Engineer: The target is a bacterial type II toxin-antitoxin system toxin of the PemK/MazF family: MPRTPSMITGGKSTAHARGDIVLLPFPFRDLDTTKVRPAVVISGKAYNRQGDLIVAAITTHPPRFPTGYRLSGWKEANLIAPSIVRMQLATVAEERVLHSPGKVNRDDLVEIEKRLSEVFELDKAKLSASRDRWT

The starting nanobody, numbered sequentially rather than by an antibody scheme, is: QVQLQESGGGLVQPGGSLRLSCAASGRTSGTRRTSWFRQAPGKEREFVAVANAIDGFTFYADSVQGRFTVSRDDAKNTVYLQMNSLKPEDTAVYYCAIRIRLGRGRYEDYWGQGTQVTVSS

Predicted starting complex, target first:
Amino acid sequence: MPRTPSMITGGKSTAHARGDIVLLPFPFRDLDTTKVRPAVVISGKAYNRQGDLIVAAITTHPPRFPTGYRLSGWKEANLIAPSIVRMQLATVAEERVLHSPGKVNRDDLVEIEKRLSEVFELDKAKLSASRDRWT
Amino acid sequence: QVQLQESGGGLVQPGGSLRLSCAASGRTSGTRRTSWFRQAPGKEREFVAVANAIDGFTFYADSVQGRFTVSRDDAKNTVYLQMNSLKPEDTAVYYCAIRIRLGRGRYEDYWGQGTQVTVSS
């Protein structure tokens, strides 16, 4: 039987997971760094346990070009308006996170992961690794 | 190992003001941020406000923006929530919470017992 929770040890904090939405002062020069903005965590729990997060910016501004991913599940993620994930990435200290209102749904996460793979050209890296195996 | 005590709740008329206090005792070193949440009867607990001790940034839920202000007195280890222009919809039990860093990427959240705020004519 688990013990009755006590107010002294009420912490159940775990590292952020990929797909979590976090609010923080965003560190990009082309954004107002005095404002708190949403971002999606793209780094995994093992990385995040070390105290840093890698995040992608979230914006409500419609893209001038098809450069971002429009979240289908922005409401269930507890965002206040239709939102776009941009491949504008940053490493931030977890301690700068102010609040985590929700997370992206599974379908949106799959699409975000596809865009990340394209940005980093990960399929090319796999092709290179496969070729090395022949030698 | 950290205890939080909220105070300052009560009954107030619409348009009135209250100041909530959250006093922390125990091992509070490593406090990263202090948050206020509230829970109305039959509803989910909702975020109200947060202050980050590291860089001084604050953030407020849309429903309270411009009416509520969070502040901190580090000498007293106390965080305040100034609530102005209160509405019946603000009626809830208000909880403070702090996040303390235990190590790199490891943290623990502590909650107070809550204080009742009732806005009614």
């Amino acid at each position: 039987m688990p013990r009755t929770p006590s107010m002294i040890t009420g912490g159940k904090s775990t590292a952020h997971a990929r797909g979590d939405i976090v609010l923080l002062p965003f560190p990009f020069r082309d954004l107002d760094t005095t404002k708190v903005r949403p971002a999606v965590v793209i780094s995994g729990k093992a990385y995040n346990r070390q105290g840093d997060l890698i995040v992608a910016a979230i914006t409500t501004h419609p893209p001038r070009f098809p450069t971002g991913y429009r979240l289908s599940g922005w409401k269930e993620a507890n965002l206040i308006a239709p939102s776009i994930v941009r491949m504008q990435l940053a490493t931030v200290a977890e301690e700068r996170v102010l609040h985590s209102p929700g997370k992206v749904n599974r379908d949106d996460l799959v699409e975000i992961e596809k865009r990340l793979s394209e940005v980093f050209e990960l399929d090319k890296a796999k092709l290179s690794a496969s070729r090395d195996r022949w030698t | 190992q950290v205890q939080l005590q909220e105070s300052g709740g009560g009954l107030v008329q619409p348009g009135g003001s209250l100041r909530l206090s959250c006093a922390a005792s125990g091992r509070t070193s490593g406090t990263r941020r202090t948050s206020w949440f509230r829970q109305a009867p039959g509803k989910e607990r909702e975020f109200v406000a947060v202050a980050n001790a590291i860089d001084g940034f604050t953030f407020y839920a849309d429903s309270v923006q411009g009416r509520f202000t969070v502040s901190r007195d580090d000498a007293k280890n106390t965080v305040y929530l100034q609530m102005n222009s209160l509405k019946p919809e603000d009626t809830a039990v208000y909880y403070c919470a702090i996040r303390i860093r235990l190590g790199r990427g490891r943290y623990e959240d502590y909650w107070g017992q809550g204080t009742q705020v009732t806005v009614s004519s």

Analyst: All structures and binding effects here are computed, and none has been checked by experiment.

Engineer: How does a mutant combining R33E, F57I and R99K fare?

Analyst: It ranks far lower than the starting design, with no reliable binding mode. Originally, the binder's Arg33 hydrogen-bonds to the target's Val97 backbone and rests against Leu98. Its Phe57 covers the target's Pro25, Thr34 and Leu98, and its Arg99 forms a salt bridge with Glu94. Charge reversal, a lost ring or a shorter basic side chain could each hurt, but their effects can't be separated. The start remains the incumbent.

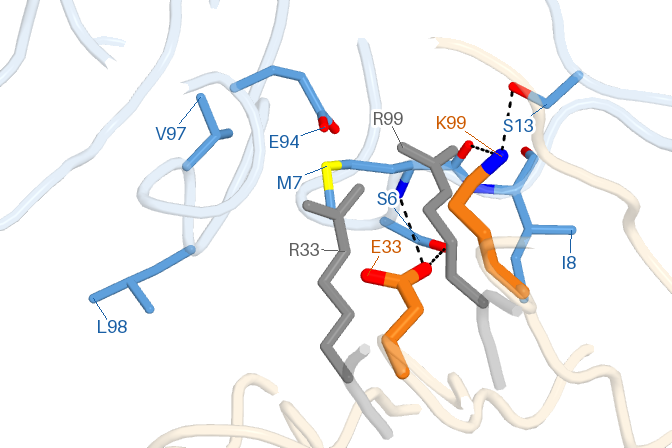
R33E and R99K near the target's Glu94, Val97 and Leu98, with old side chains gray, new ones orange and target residues blue. Only one of the repeated predictions is pictured each time, with dashes for its possible hydrogen bonds; only those that persist from model to model count as bonds in the text.

Engineer: What about N52Q, in CDR2?

Analyst: That ranks far worse, and the model can't place the nanobody with confidence. The binder's Asn52 donates a hydrogen bond to the target's Glu95 backbone and lies against Leu98. Glutamine carries the same amide one carbon farther out, which may spoil that geometry.

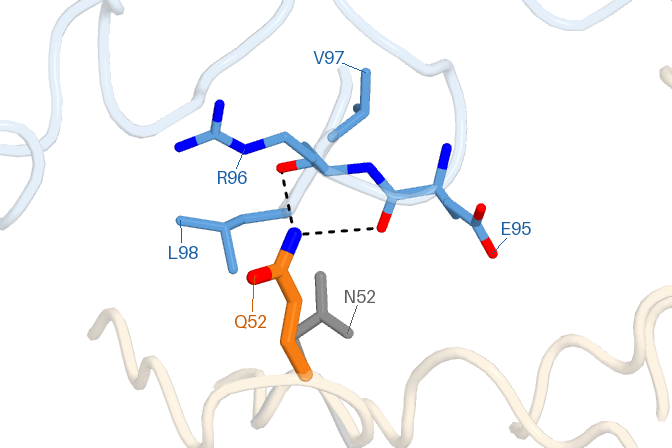
N52Q beside the target's Glu95, Arg96, Val97 and Leu98.

Engineer: And R104S, in CDR3?

Analyst: The mutant ranks lower, so arginine stays. Arg104 hydrogen-bonds to the backbone of Gln50, in a target helix, whereas serine only grazes that residue. It is probably too short to bridge the gap.

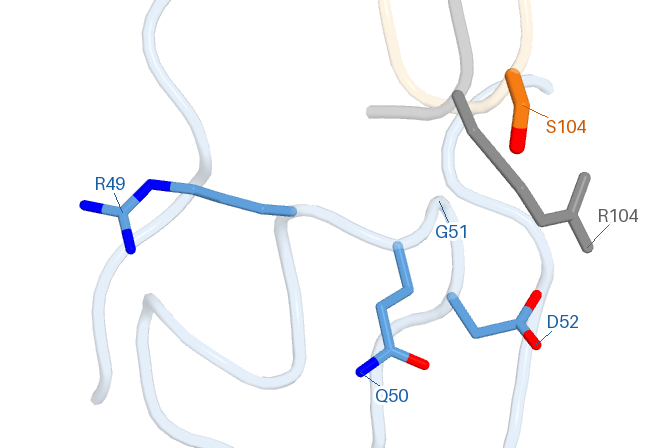
R104S with the target's Arg49, Gln50 and Gly51.

Engineer: What does R32T do in CDR1?

Analyst: It ranks higher and becomes the incumbent. Arg32 hardly meets the target's Glu95, despite their opposite charges, while threonine settles against it. The binder's framework Trp111 also picks up the target's Ser6. A compact side chain seems to fit here better than a long, flexible one that makes no salt bridge.

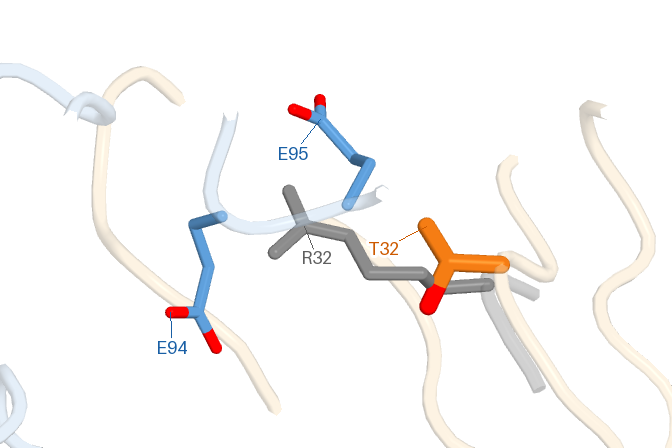
R32T next to the target's Glu94 and Glu95.

Engineer: Where does R104Q land?

Analyst: It ranks worse than the incumbent. Arg104 now lies against the target's Gln50, and glutamine trades that for a faint touch on Arg49. The binder's Gly105 gains a backbone hydrogen bond to Arg49, but its Trp111 leaves Ser6. As with serine, the shorter, neutral side chain apparently can't keep hold of Gln50.

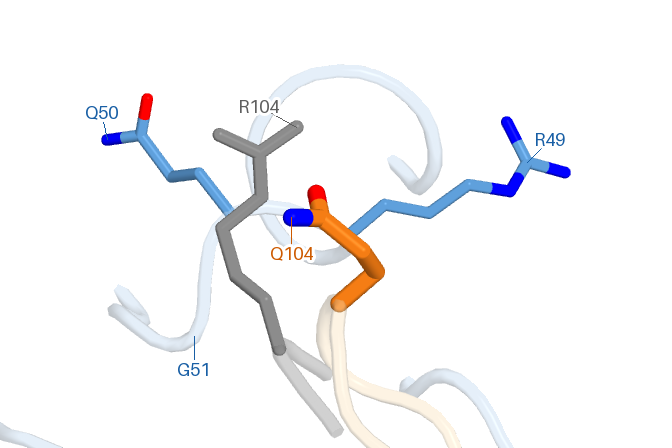
R104Q near the target's Arg49, Gln50 and Gly51.

Engineer: How about E108N, also in CDR3?

Analyst: The ranking is about level, so the incumbent stands. Glutamate and asparagine both sit against Gly11, in a loop near the target's N-terminus. The binder's Tyr107 gains a hydrogen bond to Glu94, while its Trp111 loses Ser6. The negative charge at 108 looks dispensable.

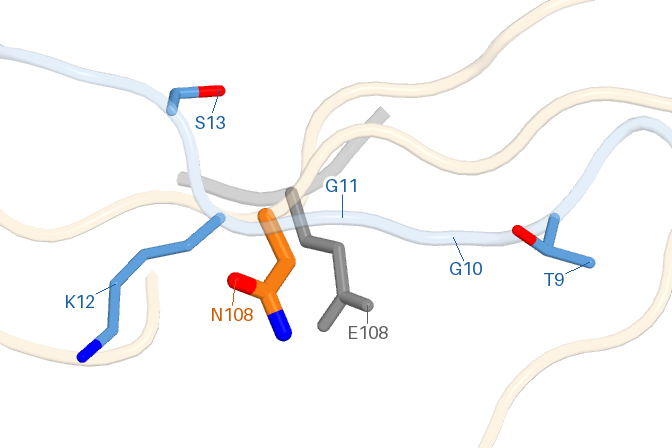
E108N alongside the target's Gly10, Gly11 and Lys12.

Engineer: What happens with N52R?

Analyst: This mutant ranks better and takes over as the incumbent. Arginine keeps asparagine's contact with the target's Leu98, moves the backbone hydrogen bond from Glu95 to Arg96, and also lies against Pro25 and Arg96. Nearby, the binder's Arg33 gains a salt bridge to Glu94 and contact with Val97, and its Phe57 reaches Val36. The binder's Tyr107 loses a backbone bond to Ser13, and its Trp111 loses Ser6. The wider contact presumably outweighs both those losses and the positive charge placed beside Arg96.

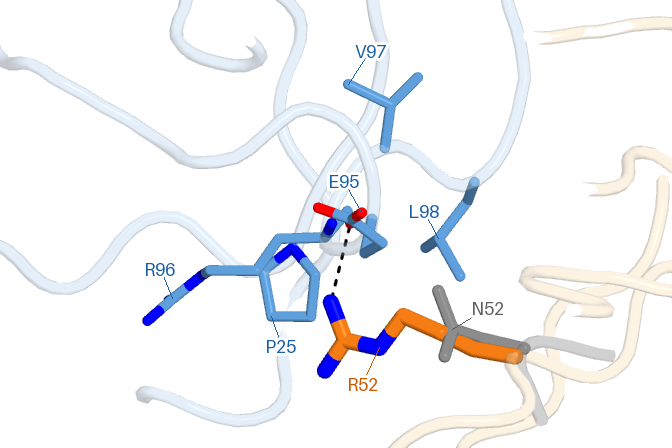
N52R among the target's Pro25, Glu95, Arg96 and Leu98.

Engineer: Back in CDR1, what comes of R33W?

Analyst: It ranks far lower, and no dependable complex emerges. Arg33 pairs with the target's Glu94, hydrogen-bonds to the Val97 backbone, and leans on Val97 and Leu98. Tryptophan has no charge to offer, and its rigid rings may not fit where a slender chain does.

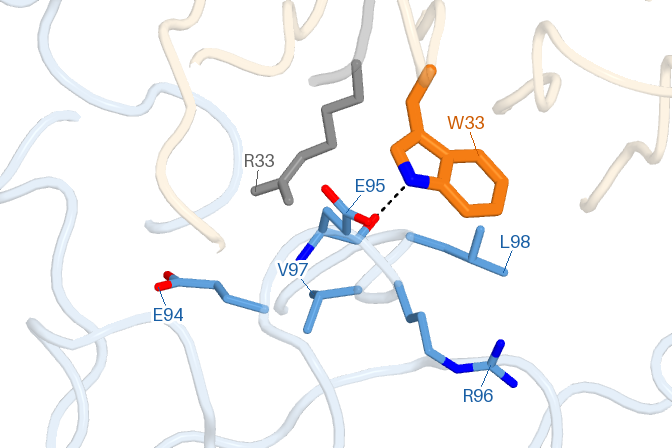
R33W by the target's Glu94, Val97 and Leu98.

Engineer: And R33L?

Analyst: Leucine ranks lower than the incumbent. It preserves the nonpolar contact with the target's Val97 and Leu98 but can form neither the salt bridge nor the hydrogen bond. The binder's CDR3 gains contacts with Ser13, Thr14 and Arg49, while its Thr32 loses Glu95 and its Tyr107 loses Glu94 and a bond to Glu95. Hydrophobic contact alone seems insufficient here.

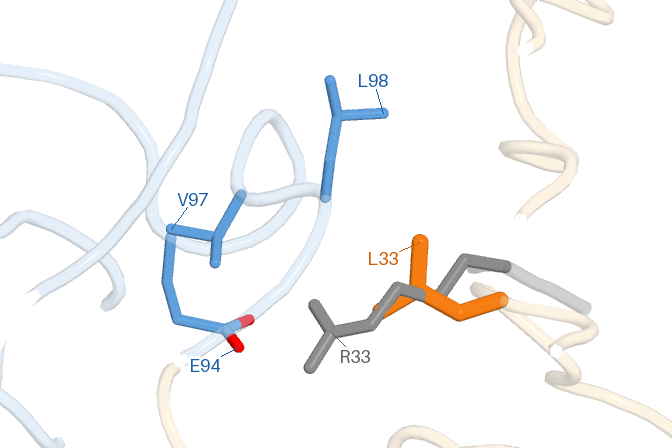
R33L facing the target's Glu94, Val97 and Leu98.

Engineer: How does R52K compare?

Analyst: It ranks far worse, although the charge is unchanged. Lysine gives up the target's Pro25 and Arg96 and reverts to asparagine's pattern, bonding to the Glu95 backbone and touching Leu98. The binder's Thr32 and Arg33 lose their packing too. CDR3 gains contacts with Gln50 and Gly11, but its Arg106 comes close to the like-charged Arg49. I infer that arginine's flat guanidinium group and reach matter more than its charge.

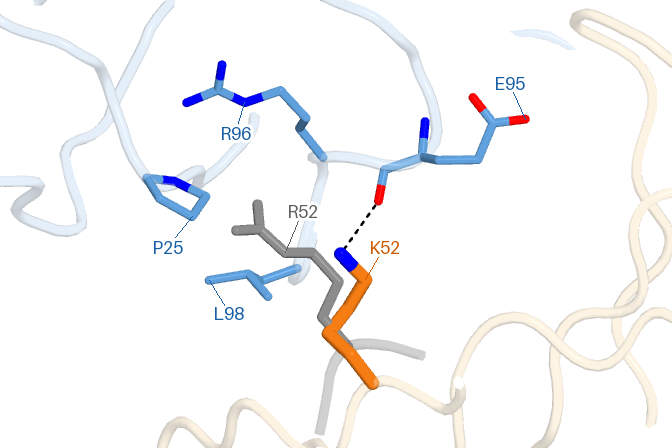
R52K with the target's Pro25, Glu95, Arg96 and Leu98.

Engineer: What is the result for R33H?

Analyst: A lower ranking, so Arg33 is retained. Histidine keeps the hydrogen bond to the target's Val97 backbone, and both bonds to and rests against Glu95. However, the Glu94 salt bridge and the packing against Val97 and Leu98 disappear. The nanobody shifts, and its Tyr107 loses a bond to Glu95. Together with leucine, this suggests the site favors polar and nonpolar contact from one side chain.

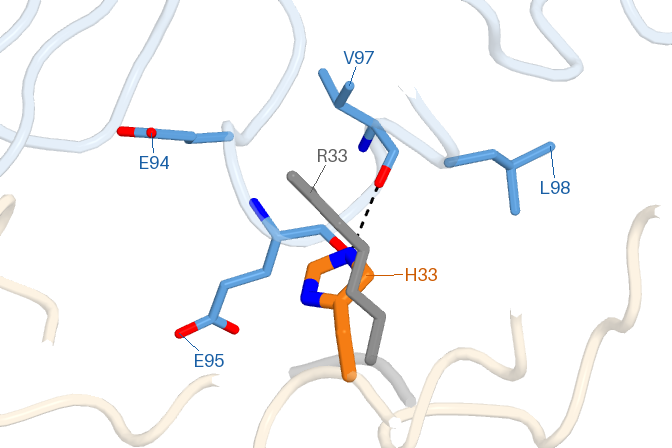
R33H near the target's Glu94, Glu95, Val97 and Leu98.

Engineer: What about R106G, in CDR3?

Analyst: It ranks higher, giving a new incumbent. Arg106 only brushes the target's Gly11 and Arg49, whereas glycine makes a backbone-to-backbone hydrogen bond with Arg49. The binder's Trp111 gains Pro5, though its Tyr107 lets go of Glu95. Glycine's flexibility may let the loop approach more closely, and removing a positive charge near Arg49 could help as well.

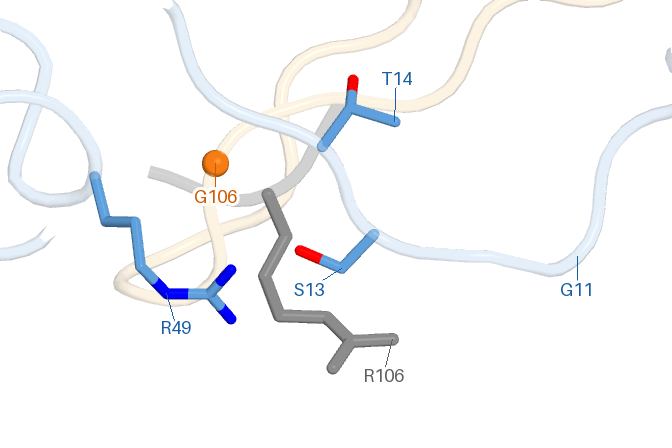
R106G with the target's Gly11, Ser13, Thr14 and Arg49.

Engineer: How does R33Y do?

Analyst: It ranks far worse, with no trustworthy placement on the target. Arginine's links to the target's Glu94, Val97 and Leu98 have no modeled counterpart to compare. The echo of tryptophan suggests that large aromatic rings suit this position poorly.

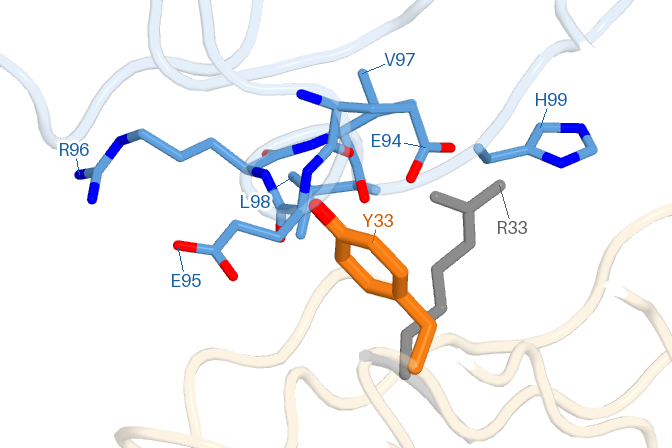
R33Y laid onto the earlier design's pose, beside the target's Glu94, Val97 and Leu98.

Engineer: And F59N, in CDR2?

Analyst: It ranks about the same, and the incumbent keeps Phe59. The ring touches Leu23 and Val36 in the target's strands, as well as Leu98, while asparagine retains only Leu98. The binder's Arg104 gains contact with Gln50, but its Tyr107 loses a bond to Thr14 and its Trp111 loses Pro5. The contacts don't explain why so much lost packing costs so little.

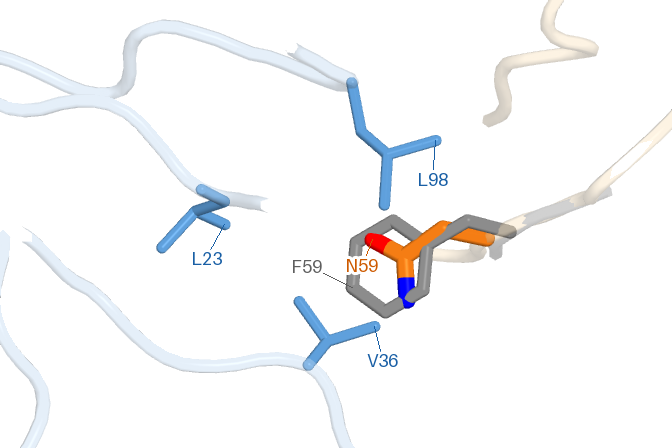
F59N opposite the target's Leu23, Val36 and Leu98.

Engineer: What do A53V, Y107F and E108Q do together?

Analyst: That mutant ranks better and replaces the incumbent. Neither alanine nor valine at 53 has a steady target contact. Phe107 keeps tyrosine's backbone-to-backbone bond with the target's Thr14 and its packing against Thr14, Ala15 and Glu94, dropping another Thr14 bond and adding His16. Gln108 still bonds to the Gly11 backbone, but now rests against Lys12 rather than bonding to it, and no longer lies against Gly11. The binder's Asp55 regains a salt bridge with Arg96 seen at the start, while its Arg33 loses the Glu94 bridge and its Trp111 loses Pro5. No single replacement can be credited.

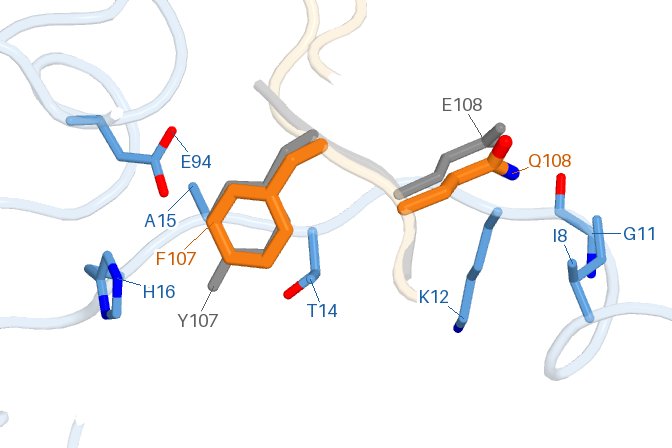
Y107F and E108Q along the target's Gly11, Lys12, Thr14, Ala15, His16 and Glu94.

Engineer: What about G103T, in CDR3?

Analyst: The ranking is essentially unchanged, so glycine stays. Gly103 only skims the target's Arg49 and Gln50, and threonine makes no lasting contact, consistent with a position at the margin of the interface.

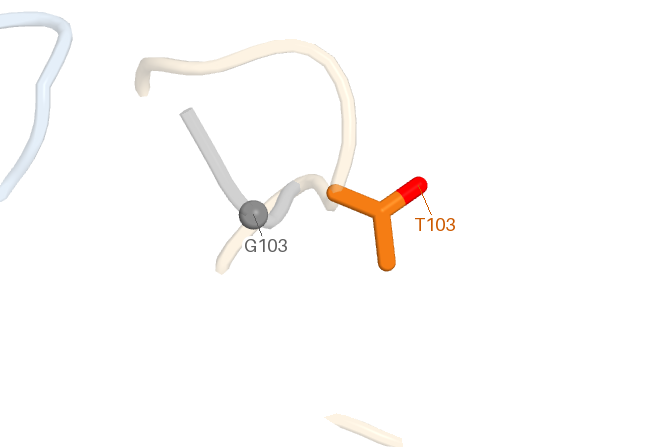
G103T, with no target residue close enough to be drawn.

Engineer: Which design is best overall?

Analyst: The one carrying R32T, N52R, A53V, R106G, Y107F and E108Q. It ranks far higher than the start, and its interface is predicted with confidence: QVQLQESGGGLVQPGGSLRLSCAASGRTSGTTRTSWFRQAPGKEREFVAVARVIDGFTFYADSVQGRFTVSRDDAKNTVYLQMNSLKPEDTAVYYCAIRIRLGRGGFQDYWGQGTQVTVSS

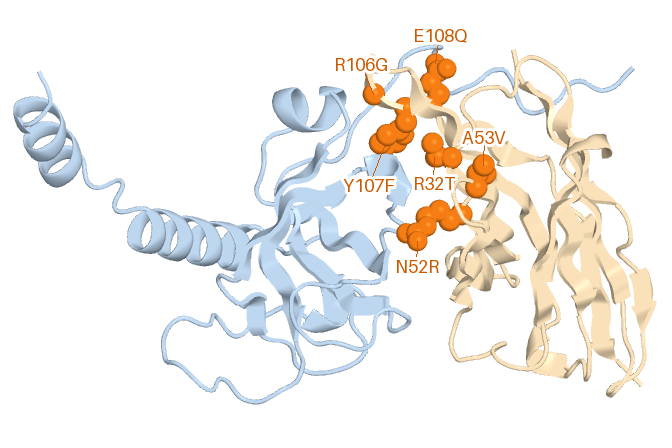
The whole final complex, with the target pale blue, the binder pale orange and side chains that differ from the start as orange spheres.

Engineer: So what does this target want from a binder?

Analyst: The predictions favor a close fit along the target's Glu94 to His99. Arginines at binder positions 33 and 52 combine backbone hydrogen bonds with contact against Leu98, and a compact Thr32 meets Glu95. The binder's Val50, Phe57 and Phe59 also surround Leu98, though position 59 tolerates asparagine, and its framework Phe37 and Phe47 meet His99. Its Arg99 and Arg101 pair with Glu94, and its Asp55 with Arg96, although none of these three is tested alone.

In CDR3, the predictions favor a long arginine at 104 for the target's Gln50 and glycine at 106 for backbone pairing with Arg49. Phe107 and Gln108 follow the target's loop from Gly11 to His16, but are supported only as a package with Val53.

They argue against large aromatics, leucine or histidine at 33, glutamine or lysine at 52, and serine or glutamine at 104. They also disfavor arginine at 32 and 106, where it hardly engages the target. A side chain's shape and reach appear to count here at least as much as its charge.